The target is a zinc-ribbon 15 domain-containing protein.

Target sequence: MIFIGSIAQGQKDLGFIQTLICKKCGRYSSVSVFMVYTYFSFFFIPLFKWGKKYYAVSNCCQTTFSIPDEIGKAIARGEAVTLREDDLEIVGTSVSYAHCPDCGFLLSSEYTYCPKCGRKL

Starting antibody Fv, with each chain numbered sequentially: VH: EVQLVQSGAEVKKPGASVKVSCKASGYTFTKSDIHWVRQAPGQGLEWIGGIDLEDDFTIYRRKFQGRVTMTADTSTSTVYMELSSLRSEDTAVYYCAREDTGALGYWGQGTLVTVSS VL: DVQVTQSPSSLSASVGDRVTITCRSSQSSSRFIGGDALSWYLHKPGKAPQLLIYEASNRLSGVPDRFSGSGSGTDFTLTISSLQPEDFATYYCMQDLYARFTFGQGTKVEIK

This is the structural model for those sequences.
């Protein structure tokens, strides 16, 4: 019996933009906030999603930062939020990658293997 | 096997409210967002808003802000859309739909709401 | 607000014709992790809309291979390579931007 299931990644642009001094490059710029999630499909039908994570991307250098889940959820609900420097963590600390070099799946710093293609990170 | 079954047609007078139900089956109810879309006679599809069932919040099209309320009952796997202060231009077929990755993959059968004096 | 415009608003074609419908958005559909949040729907009177294409070019399982989607950013195209009698319908594109959906105005495809 052939198992026809796949793991993929979905996203939502939350429409949140904040000006700040970029933690990576030091320029006065802005960040935009996105939500990314993982979903499972069976027979090419999406069945459920999980693992919502929130990211900020700078306009000046296109650096991706992770943000705490509770702050990301507040942004998603439309609450007034101001991101602080301590809220932003550069994605892929140490030797980790922001995207899987083989398949492009967005990576969390906690992954040892890419959840989509299995590449060791 | 995903199914969205909506409540029956409604006839309302201007100024009244209508509450349309959408019962979901065939999937884990809280793991997918539900959206509402309408089509007035001779018009195109118009998105009204959606509810995130996992995190329990709503996003409405600005045009409907203040007139629409979307709620859910997880014990019956049912989503509700209530539209208040009805006008004749609210006459439409109202659909619920399940979002999958930024697209609406599964649709209810539609509910005709007629607003007339 | 985001504006999404389809072209043409209507067309007449014969069975077997190649049909092309375009969708243009005032703001890019490109997503943070790649791809474009643009989908295509078929709608017949008295029926619920039916998803055909998601993420600009991905055909939903069970949709005939005569349907294809292309484009990126602000400009998208739905192509029906050989129109069939059952393809008489109104077609809509929809953009997901800022967690809000915007439909194009629709394209009515009539068979001569």

All structures and outcomes below are predicted by a model, and none has been checked by experiment.

## Round 1: light F32V

Light F32V leaves computed binding about the same. In CDR-L1, F32 packs against target F34, V57, T64 and L106, and its backbone hydrogen-bonds to target Q11. The smaller valine retains only the packing with F34 and V57, and the contacts do not explain why this costs so little. The starting design remains the parent sequence.

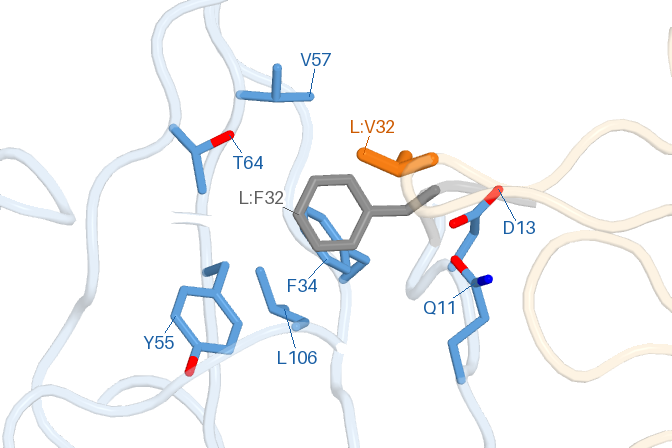
Light F32V near target Q11, F34 and V57, with the old side chain gray, the new one orange and target residues blue. Each close-up shows one of several predicted models, with close polar atoms joined by dashes; a bond that most other predictions lack is treated as absent in the text.

## Round 2: light F32L

With light F32L, computed binding goes down. The model cannot place this variant reliably, so whether leucine occupies the patch around target F34 and V57 is unknown. Since valine is tolerated, shape may matter more here than size alone. F32 stays.

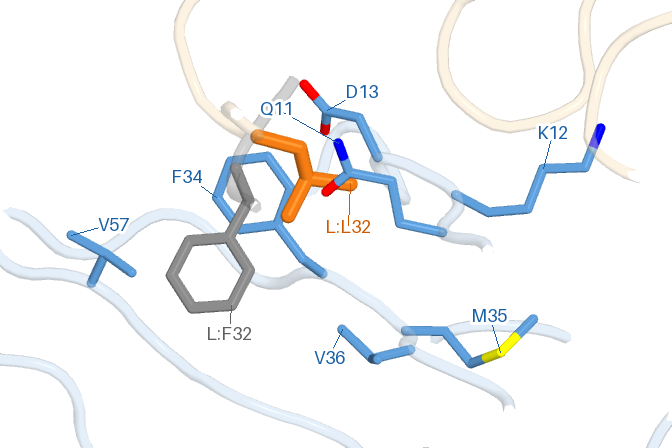
Light F32L laid onto the parent pose, near target Q11, F34, V36 and V57.

## Round 3: light D96W

Light D96W is computed to be unfavorable. This CDR-L3 aspartate forms a salt bridge with target K12, whereas the variant has no dependable pose. Tryptophan removes the charge and adds considerable bulk, either of which could be responsible. The mutation is dropped.

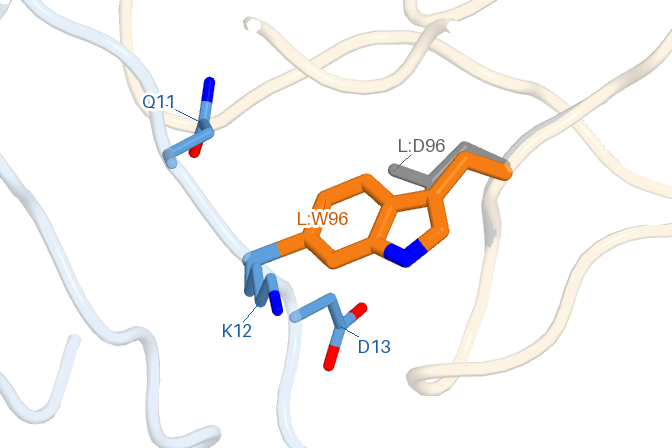
Light D96W beside target Q11, K12 and D13.

## Round 4: heavy F57I

Heavy F57I makes the antibody more likely to bind, by the model. The CDR-H2 phenylalanine rests against A76 and R77 in a target helix; isoleucine keeps both contacts and also reaches K73. Heavy D55 gains a backbone hydrogen bond to target R77, while heavy T101 loses one to target Y37. A branched aliphatic side chain may fit this helix better than a flat ring does. The variant becomes the parent sequence.

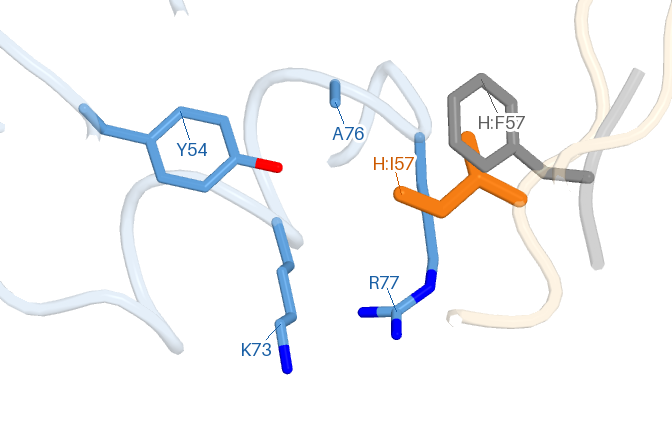
Heavy F57I with target Y54, K73, A76 and R77.

## Round 5: heavy D55W

Computed binding falls sharply with heavy D55W. In the parent sequence, this CDR-H2 aspartate forms salt bridges with target K52 and K73, lies against K73 and makes the backbone hydrogen bond to R77. The variant cannot be positioned with confidence, plausibly because a bulky, neutral ring cannot replace those charge pairs. D55 is retained.

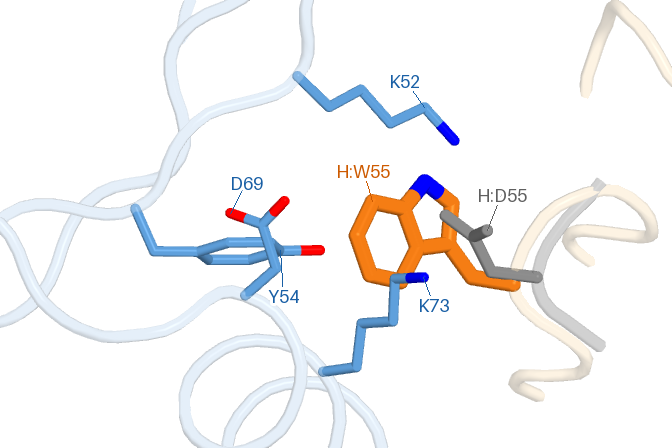
Heavy D55W laid onto the parent pose, near target K52, Y54 and K73.

## Round 6: heavy D55Y

Heavy D55Y is computed to be unfavorable. In place of the aspartate's salt bridges, tyrosine only grazes target M35, K52 and A76. Elsewhere, target K12 trades its salt bridge with light D96 for one with heavy D33, and light F32 and S61 lose contact with target V36 and I45, respectively. Both aromatic replacements suggest that a small acid suits this site between lysines, and D55 stays.

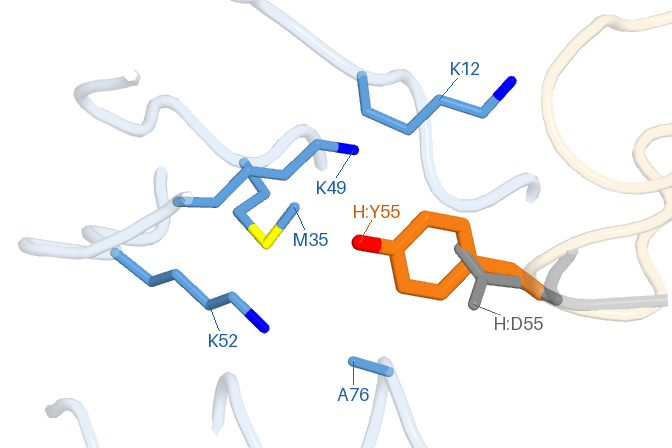
Heavy D55Y with the parent laid onto the new pose, near target M35, K52 and A76.

## Round 7: heavy D33T

By the model, heavy D33T leaves the antibody far less likely to bind. D33, in CDR-H1, makes a salt bridge with target K49, and no trustworthy pose emerges with threonine. Because the two side chains are similar in size, the lost charge is the likeliest cause. The parent sequence is unchanged.

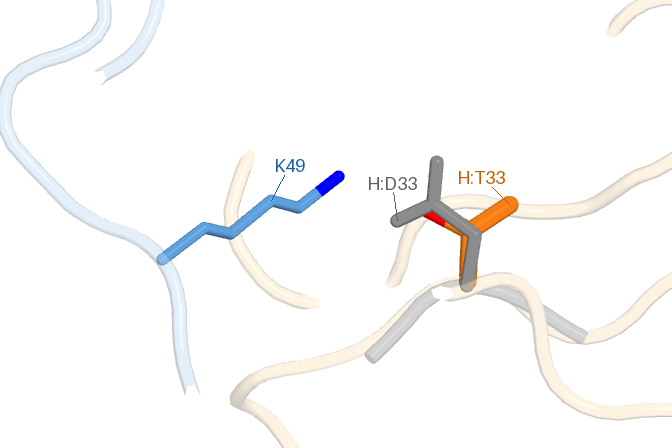
Heavy D33T laid onto the parent pose, beside target K49.

## Round 8: light F32Y

With light F32Y, computed binding goes up. Tyrosine keeps the backbone hydrogen bond to target Q11 and the packing against F34, V57 and L106. It gives up packing with target V36, Y55 and T64, but now lies against H99 and hydrogen-bonds to both T64 and H99. The added hydroxyl probably helps by finding polar partners at the rim of a hydrophobic patch.

Light D96 also gains packing with target K12, while heavy I57 loses target K73 and light I33 loses target L106. The mutation joins heavy F57I in the parent sequence.

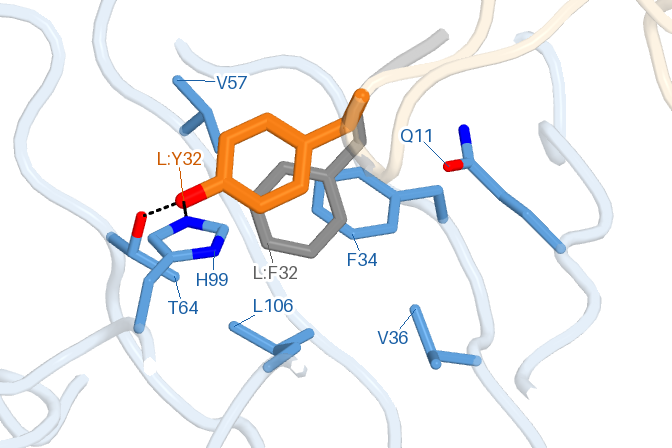
Light F32Y among target F34, V57, T64, H99 and L106.

## Round 9: heavy S32H

Heavy S32H is computed to be roughly neutral. The CDR-H1 serine has no consistent target contact, whereas histidine hydrogen-bonds to the backbone of target L47. A new hydrogen bond may merely repay the cost of taking its partners out of water. The mutation is not carried forward.

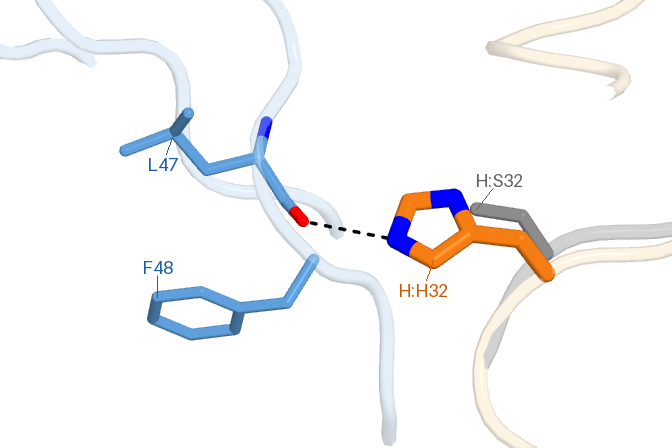
Heavy S32H beside target L47 and F48.

## Round 10: heavy E54R and light R31G/Y32A/D96E

Combining heavy E54R with light R31G/Y32A/D96E sends computed binding steeply down. In the parent sequence, heavy E54 pairs with target K52 and light D96 with target K12. Light R31 rests on target Q11, and light Y32 covers the hydrophobic patch.

The variant's placement is too uncertain to assign contacts. Reversing a charge beside a lysine and removing a ring are both plausible causes, but no single mutation can be blamed. None is kept.

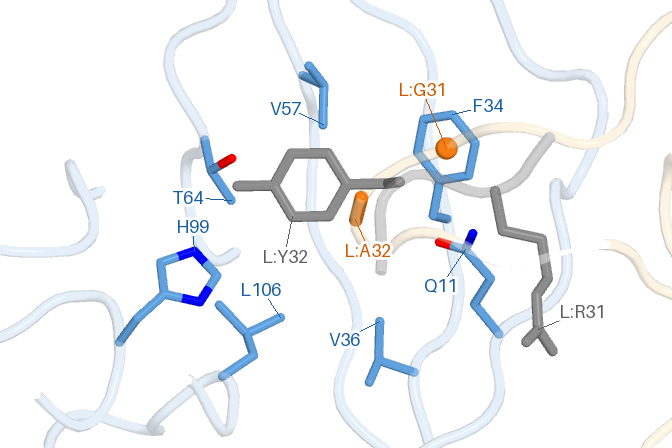
Light R31G/Y32A near target Q11, F34, V57 and H99.

## Round 11: light Y32L

Light Y32L makes binding less likely, by the model. Leucine keeps the backbone hydrogen bond to target Q11 and contacts F34, Y55, V57 and L106, but lacks tyrosine's hydrogen bonds to T64 and H99. Light R31 and D96 also lose their packing with target Q11 and K12, respectively. The missing hydroxyl is probably only part of the reason, since leucine also trails phenylalanine in round 2. Y32 stays.

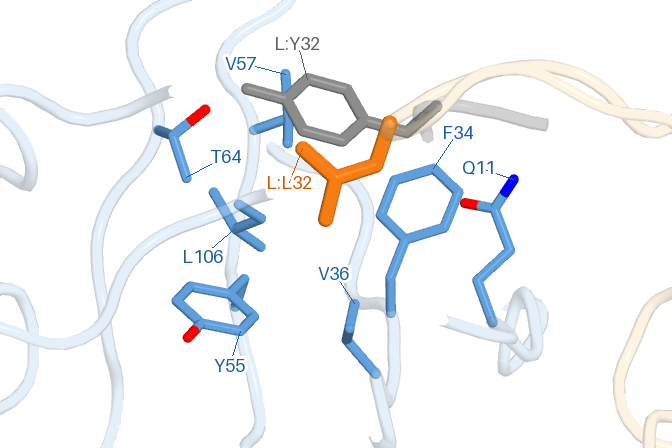
Light Y32L among target F34, Y55, V57, T64 and L106.

## Round 12: heavy D33Q/D55Y/T101I and light R31L

Heavy D33Q/D55Y/T101I with light R31L is computed to be strongly unfavorable. The replaced aspartates pair with target K49, K52 and K73. Heavy T101, in CDR-H3, sits against target Y37, Y39 and P46, and light R31 against target Q11.

The model settles on no reliable arrangement for the variant. Rounds 6 and 7 make the loss of the acids a likely contributor, although the separate effects remain unresolved. The parent sequence stands.

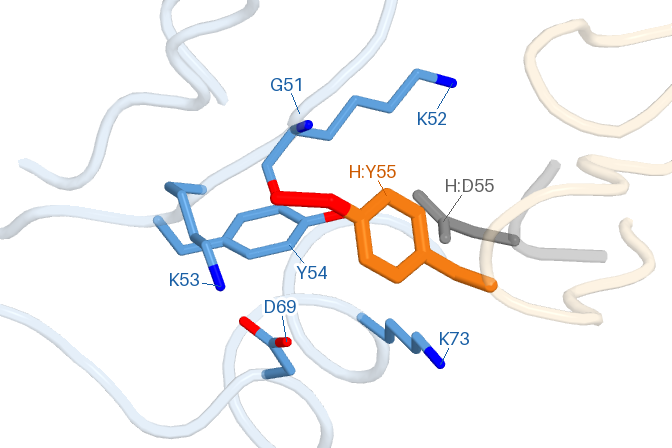
Heavy D55Y near target K52, Y54, D69 and K73.

## Round 13: heavy I57V

Heavy I57V lowers computed binding by a large margin. Valine touches target A76 and R77, as isoleucine does, but the pose shifts. Heavy D55 loses its salt bridge and packing with target K73, and light Y32 loses target V57. In exchange, heavy D33 pairs with target K12 and light Y98 contacts target I17.

Isoleucine thus outranks both the larger phenylalanine and the smaller valine, perhaps because its size seats CDR-H2 best against the helix. I57 is retained.

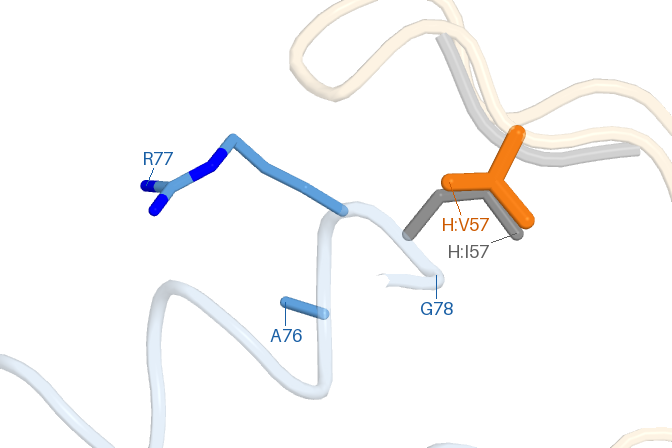
Heavy I57V with the parent laid onto the new pose, beside target A76, R77 and G78.

## Round 14: heavy T101V and light Y32F/G35K/A37Y

Heavy T101V with light Y32F/G35K/A37Y is computed to be favorable. Light G35 and A37, in CDR-L1, have no stable target contacts, but their longer replacements reach a target strand. Light K35 hydrogen-bonds to the backbone of target Q9 and to Y39. Light Y37 lies against target G10 and Q11 and hydrogen-bonds to the Q11 backbone.

Heavy V101 keeps threonine's packing with target Y39 and P46 but loses target Y37. Light F32 gives up tyrosine's hydrogen bonds and its contact with target H99, and packs against F34, V36, Y55, V57, T64 and L106. Light R31 exchanges packing with target Q11 for a backbone hydrogen bond to it, and adds a hydrogen bond to target S32 and contact with F34. Light I33 loses target Q9 and G10.

The new strand contacts may outweigh these losses, but no variant isolates their contribution. All four mutations are kept.

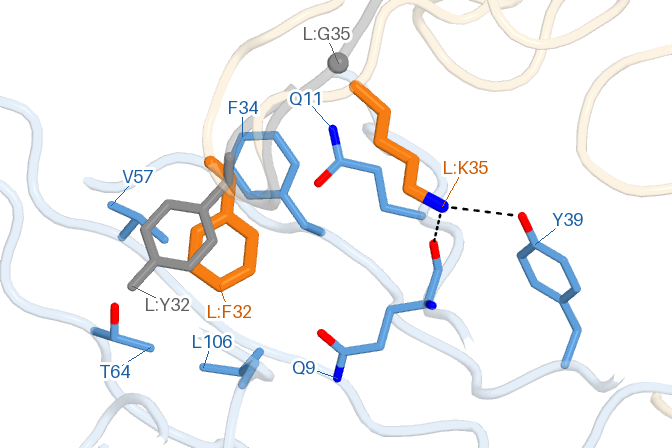
Light Y32F/G35K with target Q9, Q11, F34, Y39 and V57.

## The final design

The round 14 variant is the best overall, with computed binding far above that of the start. It carries heavy F57I/T101V and light G35K/A37Y, with light position 32 back to phenylalanine.

Final sequence: VH: EVQLVQSGAEVKKPGASVKVSCKASGYTFTKSDIHWVRQAPGQGLEWIGGIDLEDDITIYRRKFQGRVTMTADTSTSTVYMELSSLRSEDTAVYYCAREDVGALGYWGQGTLVTVSS VL: DVQVTQSPSSLSASVGDRVTITCRSSQSSSRFIGKDYLSWYLHKPGKAPQLLIYEASNRLSGVPDRFSGSGSGTDFTLTISSLQPEDFATYYCMQDLYARFTFGQGTKVEIK

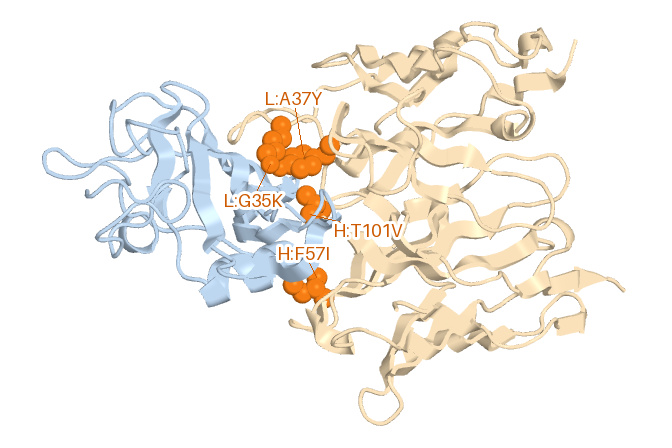
The final complex, with the target pale blue, the binder pale orange and side chains that differ from the start as orange spheres.

## What this target wants from a binder

The predictions favor acidic side chains facing the target's lysines: heavy D33 at K49; heavy D52, E54 and D55 at K52, with D55 also reaching K73; and heavy E99 and light D96 at K12. Single mutations support this directly for heavy D33, heavy D55 and light D96.

For packing, they favor isoleucine at heavy 57, against target A76 and R77, and an aromatic ring at light 32, on the patch around target F34 and V57. Tyrosine does best there as a single mutation, phenylalanine serves in the final design, and valine is tolerated in the starting one. Light K35 and Y37, which hydrogen-bond to the target strand at Q9 and Q11, are favored as part of a set with light F32 and heavy V101.

The predictions argue against removing the acid at heavy 33, putting bulky aromatics at heavy 55 or light 96, using leucine at light 32, and shortening heavy 57 to valine.